The target was a bacterial CENP-V/GFA domain-containing protein, or possibly one domain of it. Its site consisted mostly of loops, with some strand and helix residues, and presented a mixture of aromatic, aliphatic and charged side chains to a 64-residue minibinder with three helices.

Target sequence: MLLEASCHCNAVSFSIESLHAYPFNYCYCSICRKTSGGGGYAINLSGDSSSLKVNGEKHITVYYAKIKNDETNQREVSSAGRHFCKECGSSLWLYDPRWPTLIHPFASVVNTELPVAPERTHLMLDSKASWVPLEMHSNDKTFPSFPDESIAQWHKRLKLETF

Starting binder sequence: QLLGPGDTPITVMLAQQEMMDNGDSQEEYEEFMRERRAARARAGGSSDDSVDMATFLRRWIRRR

Backbone model:
Amino acid sequence: MLLEASCHCNAVSFSIESLHAYPFNYCYCSICRKTSGGGGYAINLSGDSSSLKVNGEKHITVYYAKIKNDETNQREVSSAGRHFCKECGSSLWLYDPRWPTLIHPFASVVNTELPVAPERTHLMLDSKASWVPLEMHSNDKTFPSFPDESIAQWHKRLKLETF
Amino acid sequence: QLLGPGDTPITVMLAQQEMMDNGDSQEEYEEFMRERRAARARAGGSSDDSVDMATFLRRWIRRR
Repeated sequence: MLLEASCHCNAVSFSIESLHAYPFNYCYCSICRKTSGGGGYAINLSGDSSSLKVNGEKHITVYYAKIKNDETNQREVSSAGRHFCKECGSSLWLYDPRWPTLIHPFASVVNTELPVAPERTHLMLDSKASWVPLEMHSNDKTFPSFPDESIAQWHKRLKLETF
Repeated sequence: QLLGPGDTPITVMLAQQEMMDNGDSQEEYEEFMRERRAARARAGGSSDDSVDMATFLRRWIRRR
């Protein structure tokens, strides 16, 4: 399925092919909560990096999260690059060069009509802000930390791969 | 000082996804995470490539 996306100011647009177009995976971690500017979570899709086409690349900058190593009390820098529009601040996609075949668009910037997930996964709930309500729908799953299946496995299990 | 890549939720999910796509179980994923955490602790929190998530994972997959 071809996904087409743009930042709010239209300085950046991109397209990417995805077999995994269902926005089901609600991440409440502190990085997602603080960098997405929305309802206290982010939803990432998964796409084929070789199919990525970008207009306005010069308007993109990248944020690498700084995280504390609890064993050393020192800060470490993530290799996962959060790409965003430097003109309007829209979060575009995540890319980690250690997984070079994958790009994770933020569902919020996808203009293509996305299908409705029949179940949702709520992860990193230990980091959820207290003011964010957790609204459960039928068949939703909750995890204090990481879920028990991948984005690809979720789509395959439910027979929802988007060709 | 420059530190190596730290673990984030997306990093852990990418590692989990790679394991699952290679046919590993949830139990095998949990064992992998335990063993990596132990190896990282033995390294004293240094930026050692041998305890990098992607490097450790690919060695893990090759052992089976």

In the starting design, helix 1 made most of the contacts, lying against target residues that included L94, W99, H104 and F146. Helices 2 and 3 and the binder's loops supplied the rest. All structures were computed, and each effect came from comparing predicted interfaces, with nothing measured. Mutations always refer to the binder, and each was made on the best design so far.

The first mutant, Q16A, was predicted to be severely damaging. This helix 1 glutamine had only grazed target P147, D148 and E149, yet with alanine the binder could no longer be placed reliably. Such slight contacts did not explain so large a loss.

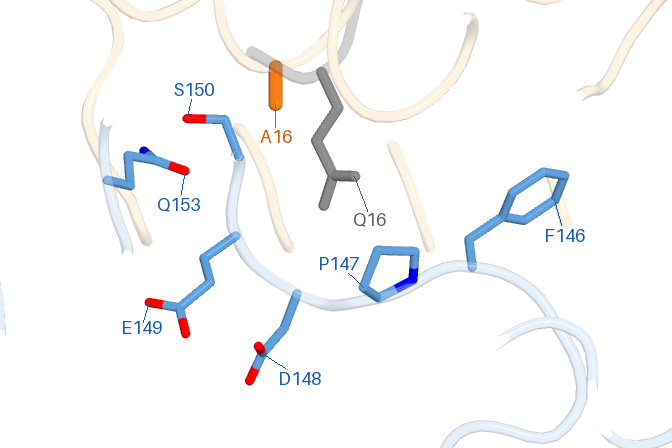
Q16A beside target P147, D148 and E149, with the old side chain in gray, the new one in orange and target residues in blue. In every panel, a dashed line is a polar contact in that particular model; some don't hold up in repeat predictions, and the text doesn't count them.

With D52H, computed binding went down sharply. The aspartate, in the loop before helix 3, had formed a salt bridge with target R98, and the mutant had no dependable binding position. Histidine is mostly neutral and was probably a poor partner for the positive arginine.

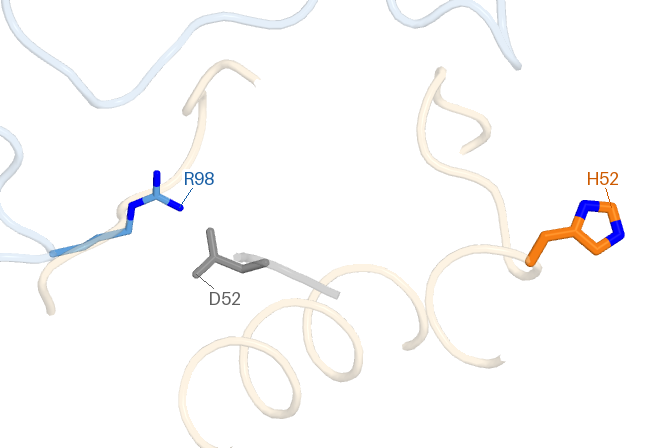
D52H near target R98, with the mutant laid onto the earlier design's pose.

Q17G, in helix 1, also lowered computed binding greatly. The glutamine had rested against target S150, and without it the arrangement of the complex became uncertain. Glycine removes the side chain and tends to destabilize helices, so either effect could have contributed.

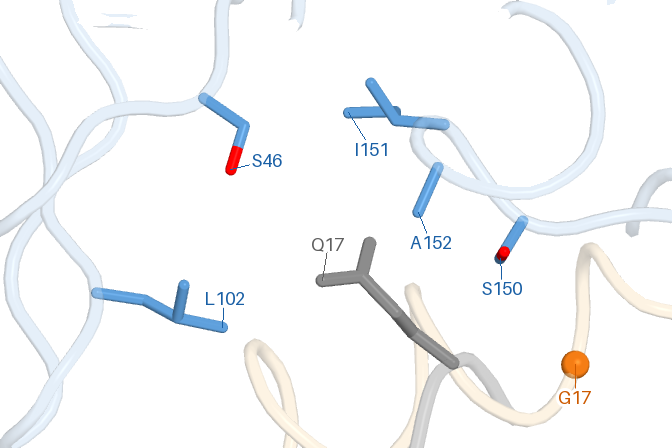
Q17G near target S150, I151 and A152, with the mutant superimposed on the earlier design's pose.

The mutation A15Y was predicted to be highly damaging. Alanine at this helix 1 position had lightly touched target W99, whereas the tyrosine mutant gave no convincing complex. There may have been too little room for a large ring beside the tryptophan. The starting design remained the best so far.

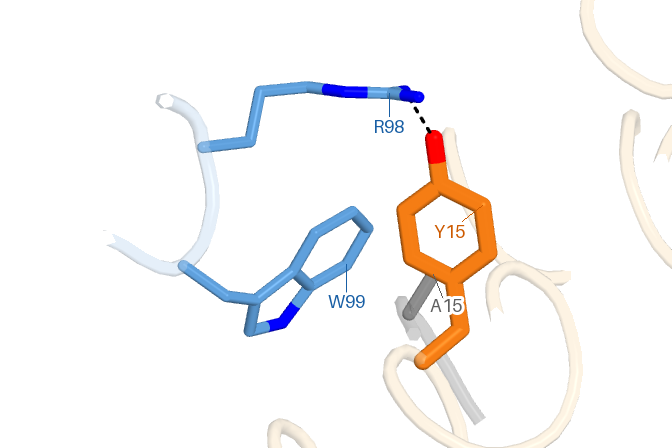
A15Y beside target R98 and W99.

Computed binding went up with T8D, in the loop leading into helix 1. Threonine had made only glancing contact with target I31, I67, S78 and A80. Aspartate lay against I67 and S78, hydrogen-bonded to S78 and formed a salt bridge with target R82, suggesting that a negative hydrogen-bond acceptor suited this spot.

The binder also shifted. Its L14 met target D96, its Q17 gained a hydrogen bond to the backbone of target I151, and its M20 traded packing against target Q153 for D148. These adjustments may have shared in the gain, and T8D was carried forward.

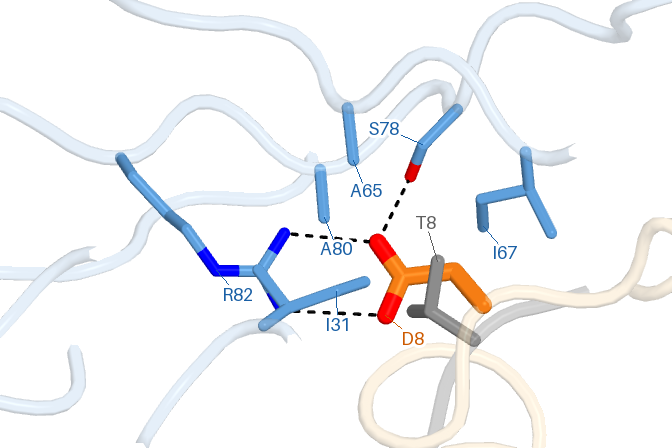
T8D among target I67, S78 and R82.

G6M, in the same loop, was predicted to be very damaging. Glycine had skimmed target I67, K68, N69 and E76, but with methionine the binder had no well-defined placement. A side chain may have crowded this surface or disfavored a backbone shape that glycine adopts easily.

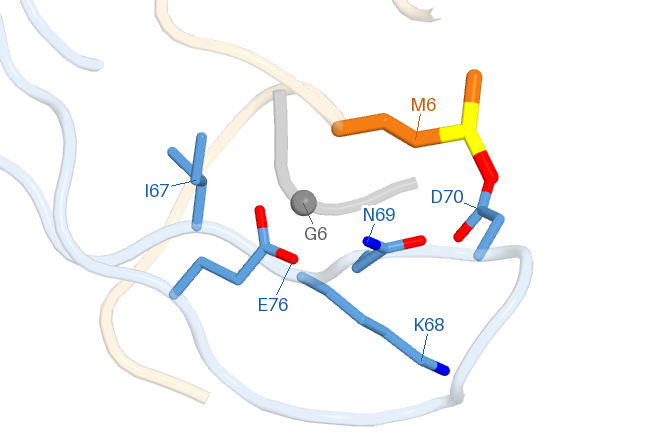
G6M near target I67, K68, N69 and E76.

At the start of helix 1, P9F left computed binding about the same. Proline had contacted target C29, M124 and F146, while phenylalanine kept F146 and reached C27, C32 and L94. Binder I10, M13 and L14 gained contacts with target H104, I151 and L102, respectively, but the helix 1 contacts that had come with T8D disappeared. The gains and losses apparently balanced, and proline was retained.

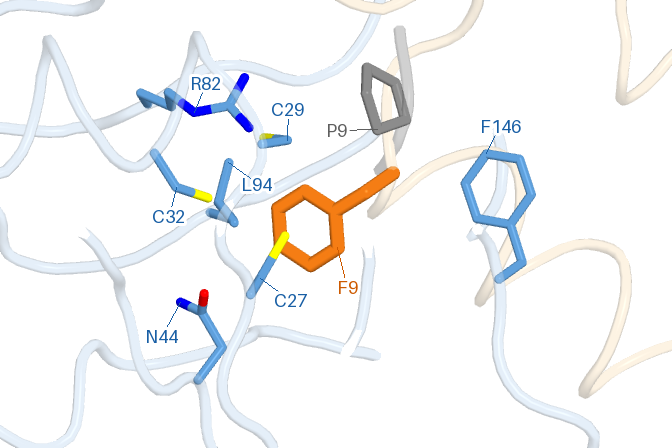
P9F among target C27, C29, C32, L94 and F146.

D8I sent computed binding steeply down. Isoleucine could supply neither the aspartate's hydrogen bond to target S78 nor its salt bridge with R82, and no reliable complex was predicted. Together with T8D, this suggested that position 8 depended on the chemistry of the carboxylate more than on filling space.

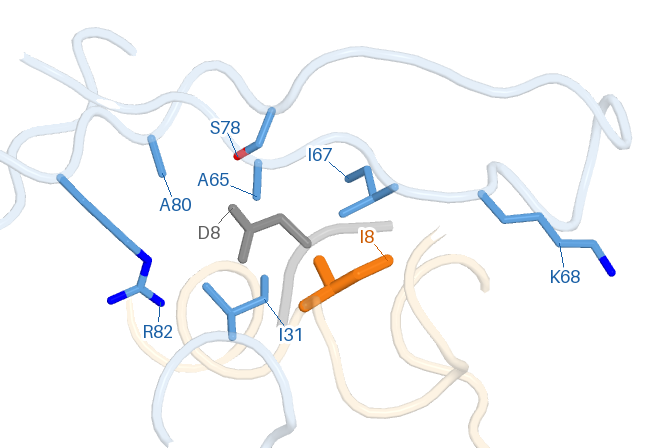
D8I beside target I67, S78 and R82.

The helix 1 mutation I10F was predicted to be advantageous. Isoleucine had leaned on target L94, and phenylalanine kept that contact while extending to target A80 and H104. The larger, flat side chain probably filled this partly nonpolar patch more completely. The best design so far now carried T8D and I10F.

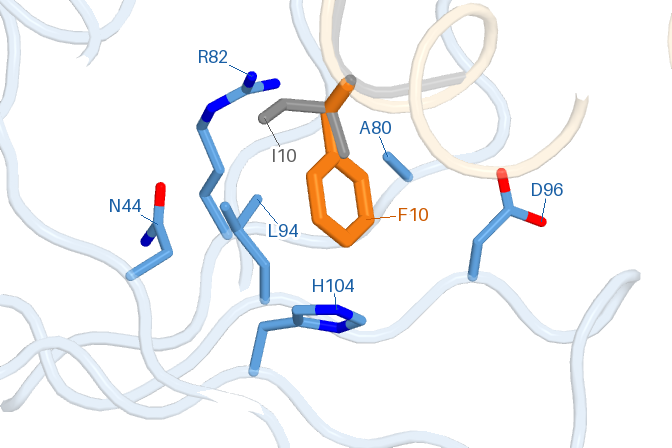
I10F among target A80, L94 and H104.

With A54L, in helix 3, computed binding went far down. Both alanine and leucine sat against target R98 and W99, so the contacts alone did not account for the result. One possibility was that alanine allowed a close approach that the bulkier leucine hindered.

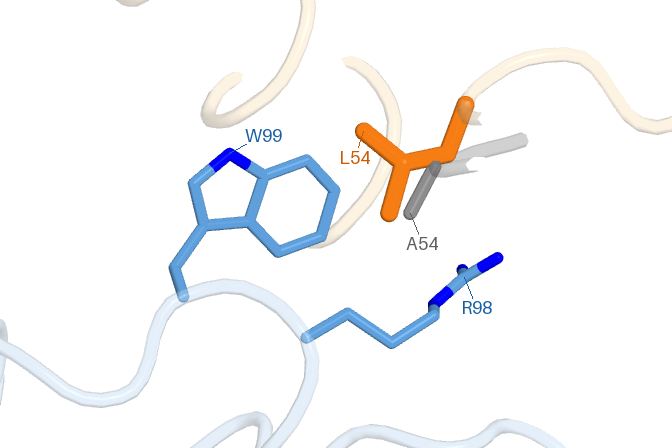
A54L next to target R98 and W99.

M13F was predicted to be tolerated, with no clear benefit. The helix 1 methionine had contacted target F146, and phenylalanine added target P147 and I151. Either hydrophobic side chain seemed adequate here, and touching more residues did not by itself make a better design. Methionine stayed.

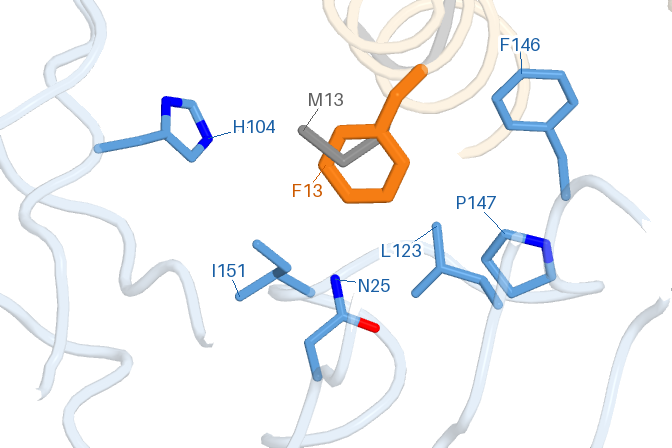
M13F near target F146, P147 and I151.

Computed binding hardly moved with P9V. Valine met the same target residues as proline, C29, M124 and F146, although binder P5 lost its contacts with target N69 and E71. As with P9F, position 9 appeared to accept nonpolar side chains of different shapes. The mutation was not kept.

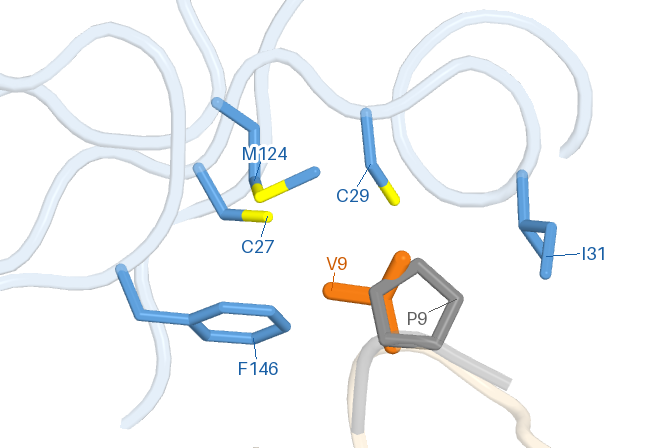
P9V beside target C29, M124 and F146.

Y29F, in helix 2, raised computed binding. Tyrosine had scarcely reached target F146, whereas phenylalanine settled against it. Binder L2 also gained contact with F146, while binder M13 lost it. Removing the polar hydroxyl may have let the two aromatic rings fit together better. Y29F joined T8D and I10F in the best design so far.

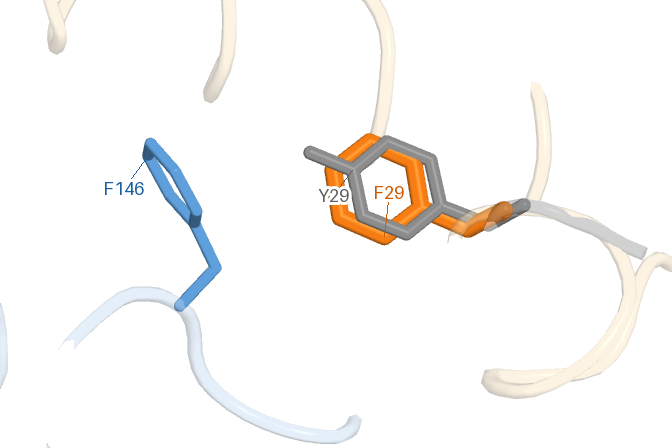
Y29F next to target F146.

The mutant Q16K was predicted to be tolerated, leaving the best design so far unchanged. By this stage Q16 donated a hydrogen bond to the backbone of target P147, and lysine did the same. Binder M13 and M20 gained packing with target F146 and S150, while binder L2 and Q17 lost packing with F146 and I151, respectively. The contrast with Q16A suggested a need for a long hydrogen-bond donor, although the two mutations were made on different designs.

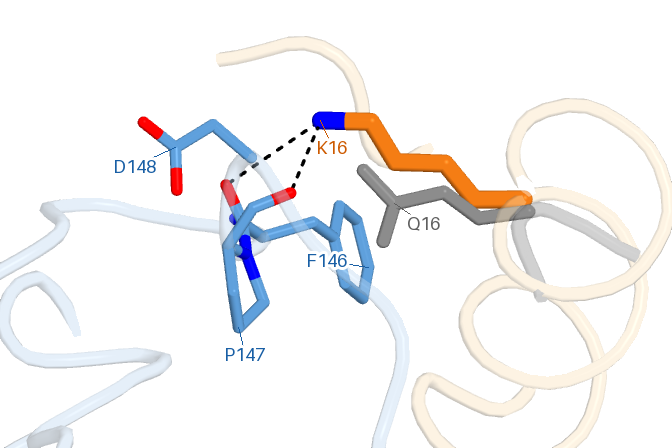
Q16K near target F146, P147 and D148.

P5L made little difference to computed binding. Proline, in the N-terminal loop, had rested on target N69 and E71. Leucine kept the E71 contact and hydrogen-bonded to N69 through its own backbone. Binder G4 and G6 formed backbone hydrogen bonds with target D70 and K68, and binder L3 reached target M124. The loss of proline's rigidity may have offset these additions, and P5L was set aside.

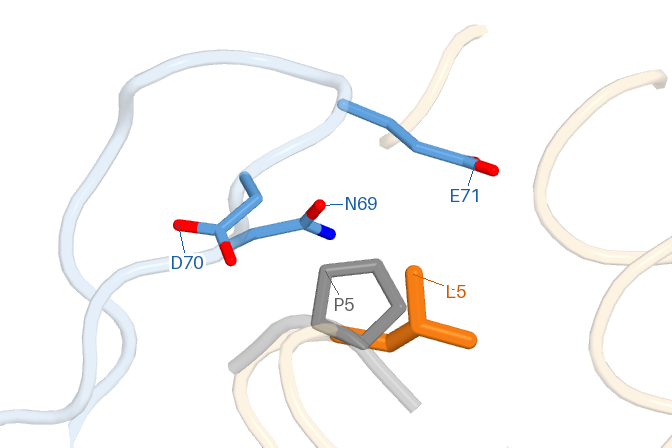
P5L beside target N69, D70 and E71.

G6W was predicted to be damaging. Tryptophan lay against target N69, which glycine had only brushed, but binder L2, P5 and D8 lost their respective contacts with target F146, E71 and I67. As with methionine, bulk at position 6 seemed to disturb the fit of the surrounding loop.

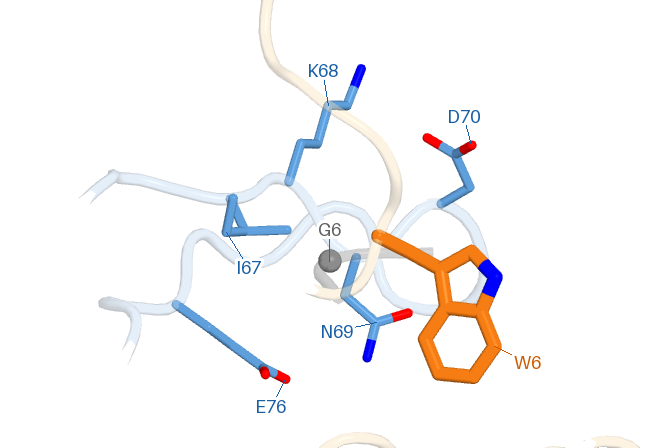
G6W near target I67, K68, N69 and E76.

Computed binding stayed level with M53V, in helix 3. Methionine and valine each made only marginal contact with target W99, which probably explained why the exchange mattered little. Elsewhere, target F146 gained contact with binder M13 and lost it with binder P9. The mutation was not carried forward.

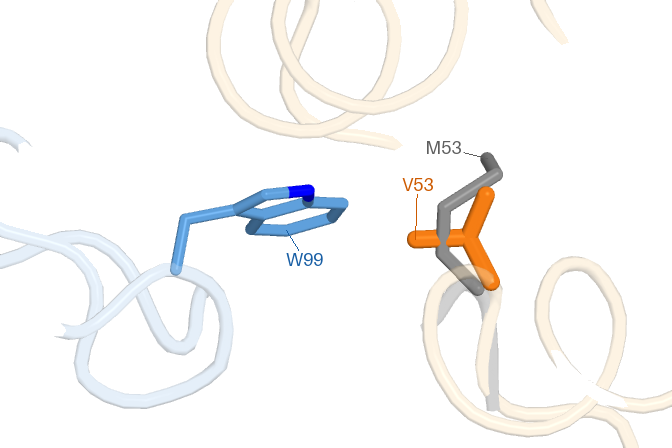
M53V next to target W99.

When A54L was made again, now on the design containing Y29F, computed binding went down, though less steeply than before. Leucine still contacted target R98 and W99, as alanine had, but binder R58 lost its hydrogen bond to the R98 backbone. This fitted the idea that a larger side chain hindered the close approach of helix 3, and alanine was retained.

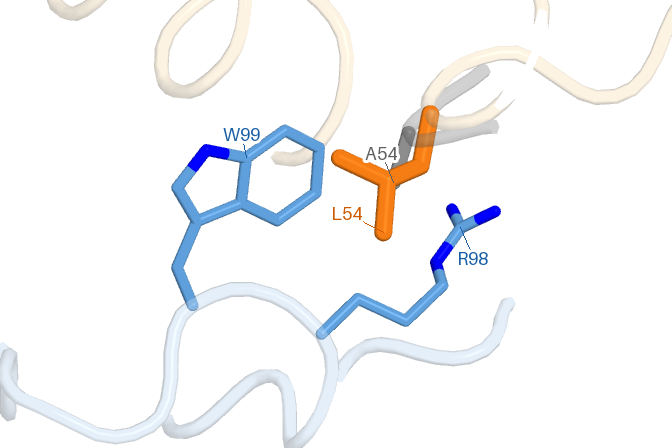
A54L beside target R98 and W99.

The best design overall carried T8D, I10F and Y29F. Its computed binding was far better than that of the starting design, and its interface was predicted with confidence.

Final binder sequence: QLLGPGDDPFTVMLAQQEMMDNGDSQEEFEEFMRERRAARARAGGSSDDSVDMATFLRRWIRRR

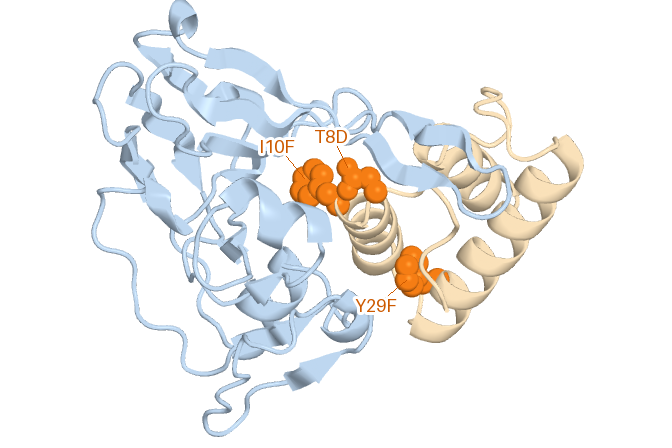
The whole final complex, with the target in pale blue, the binder in pale orange and the side chains that differ from the start as orange spheres.

The predictions favored a binder that laid helix 1 across the site, with aspartate at position 8 and phenylalanines at positions 10 and 29. Binder D8 hydrogen-bonded to target S78, although its earlier salt bridge with target R82 was absent from the final model. Binder F10 covered target A80, L94 and H104, and binder F29 presented a ring without a hydroxyl to target F146. Long polar side chains were favored at positions 16 and 17, where they hydrogen-bonded to the target backbone at P147 and I151. Around target R98 and W99, the preferred combination was an acidic residue at binder position 52 and small residues at 15 and 54.

Binder positions 5, 9, 13 and 53 accepted the other nonpolar side chains tried, without predicted gain. The changes to avoid, according to the predictions, were added bulk at positions 6, 15 and 54, truncation at 16 and 17, and loss of the carboxylate at 8 or 52.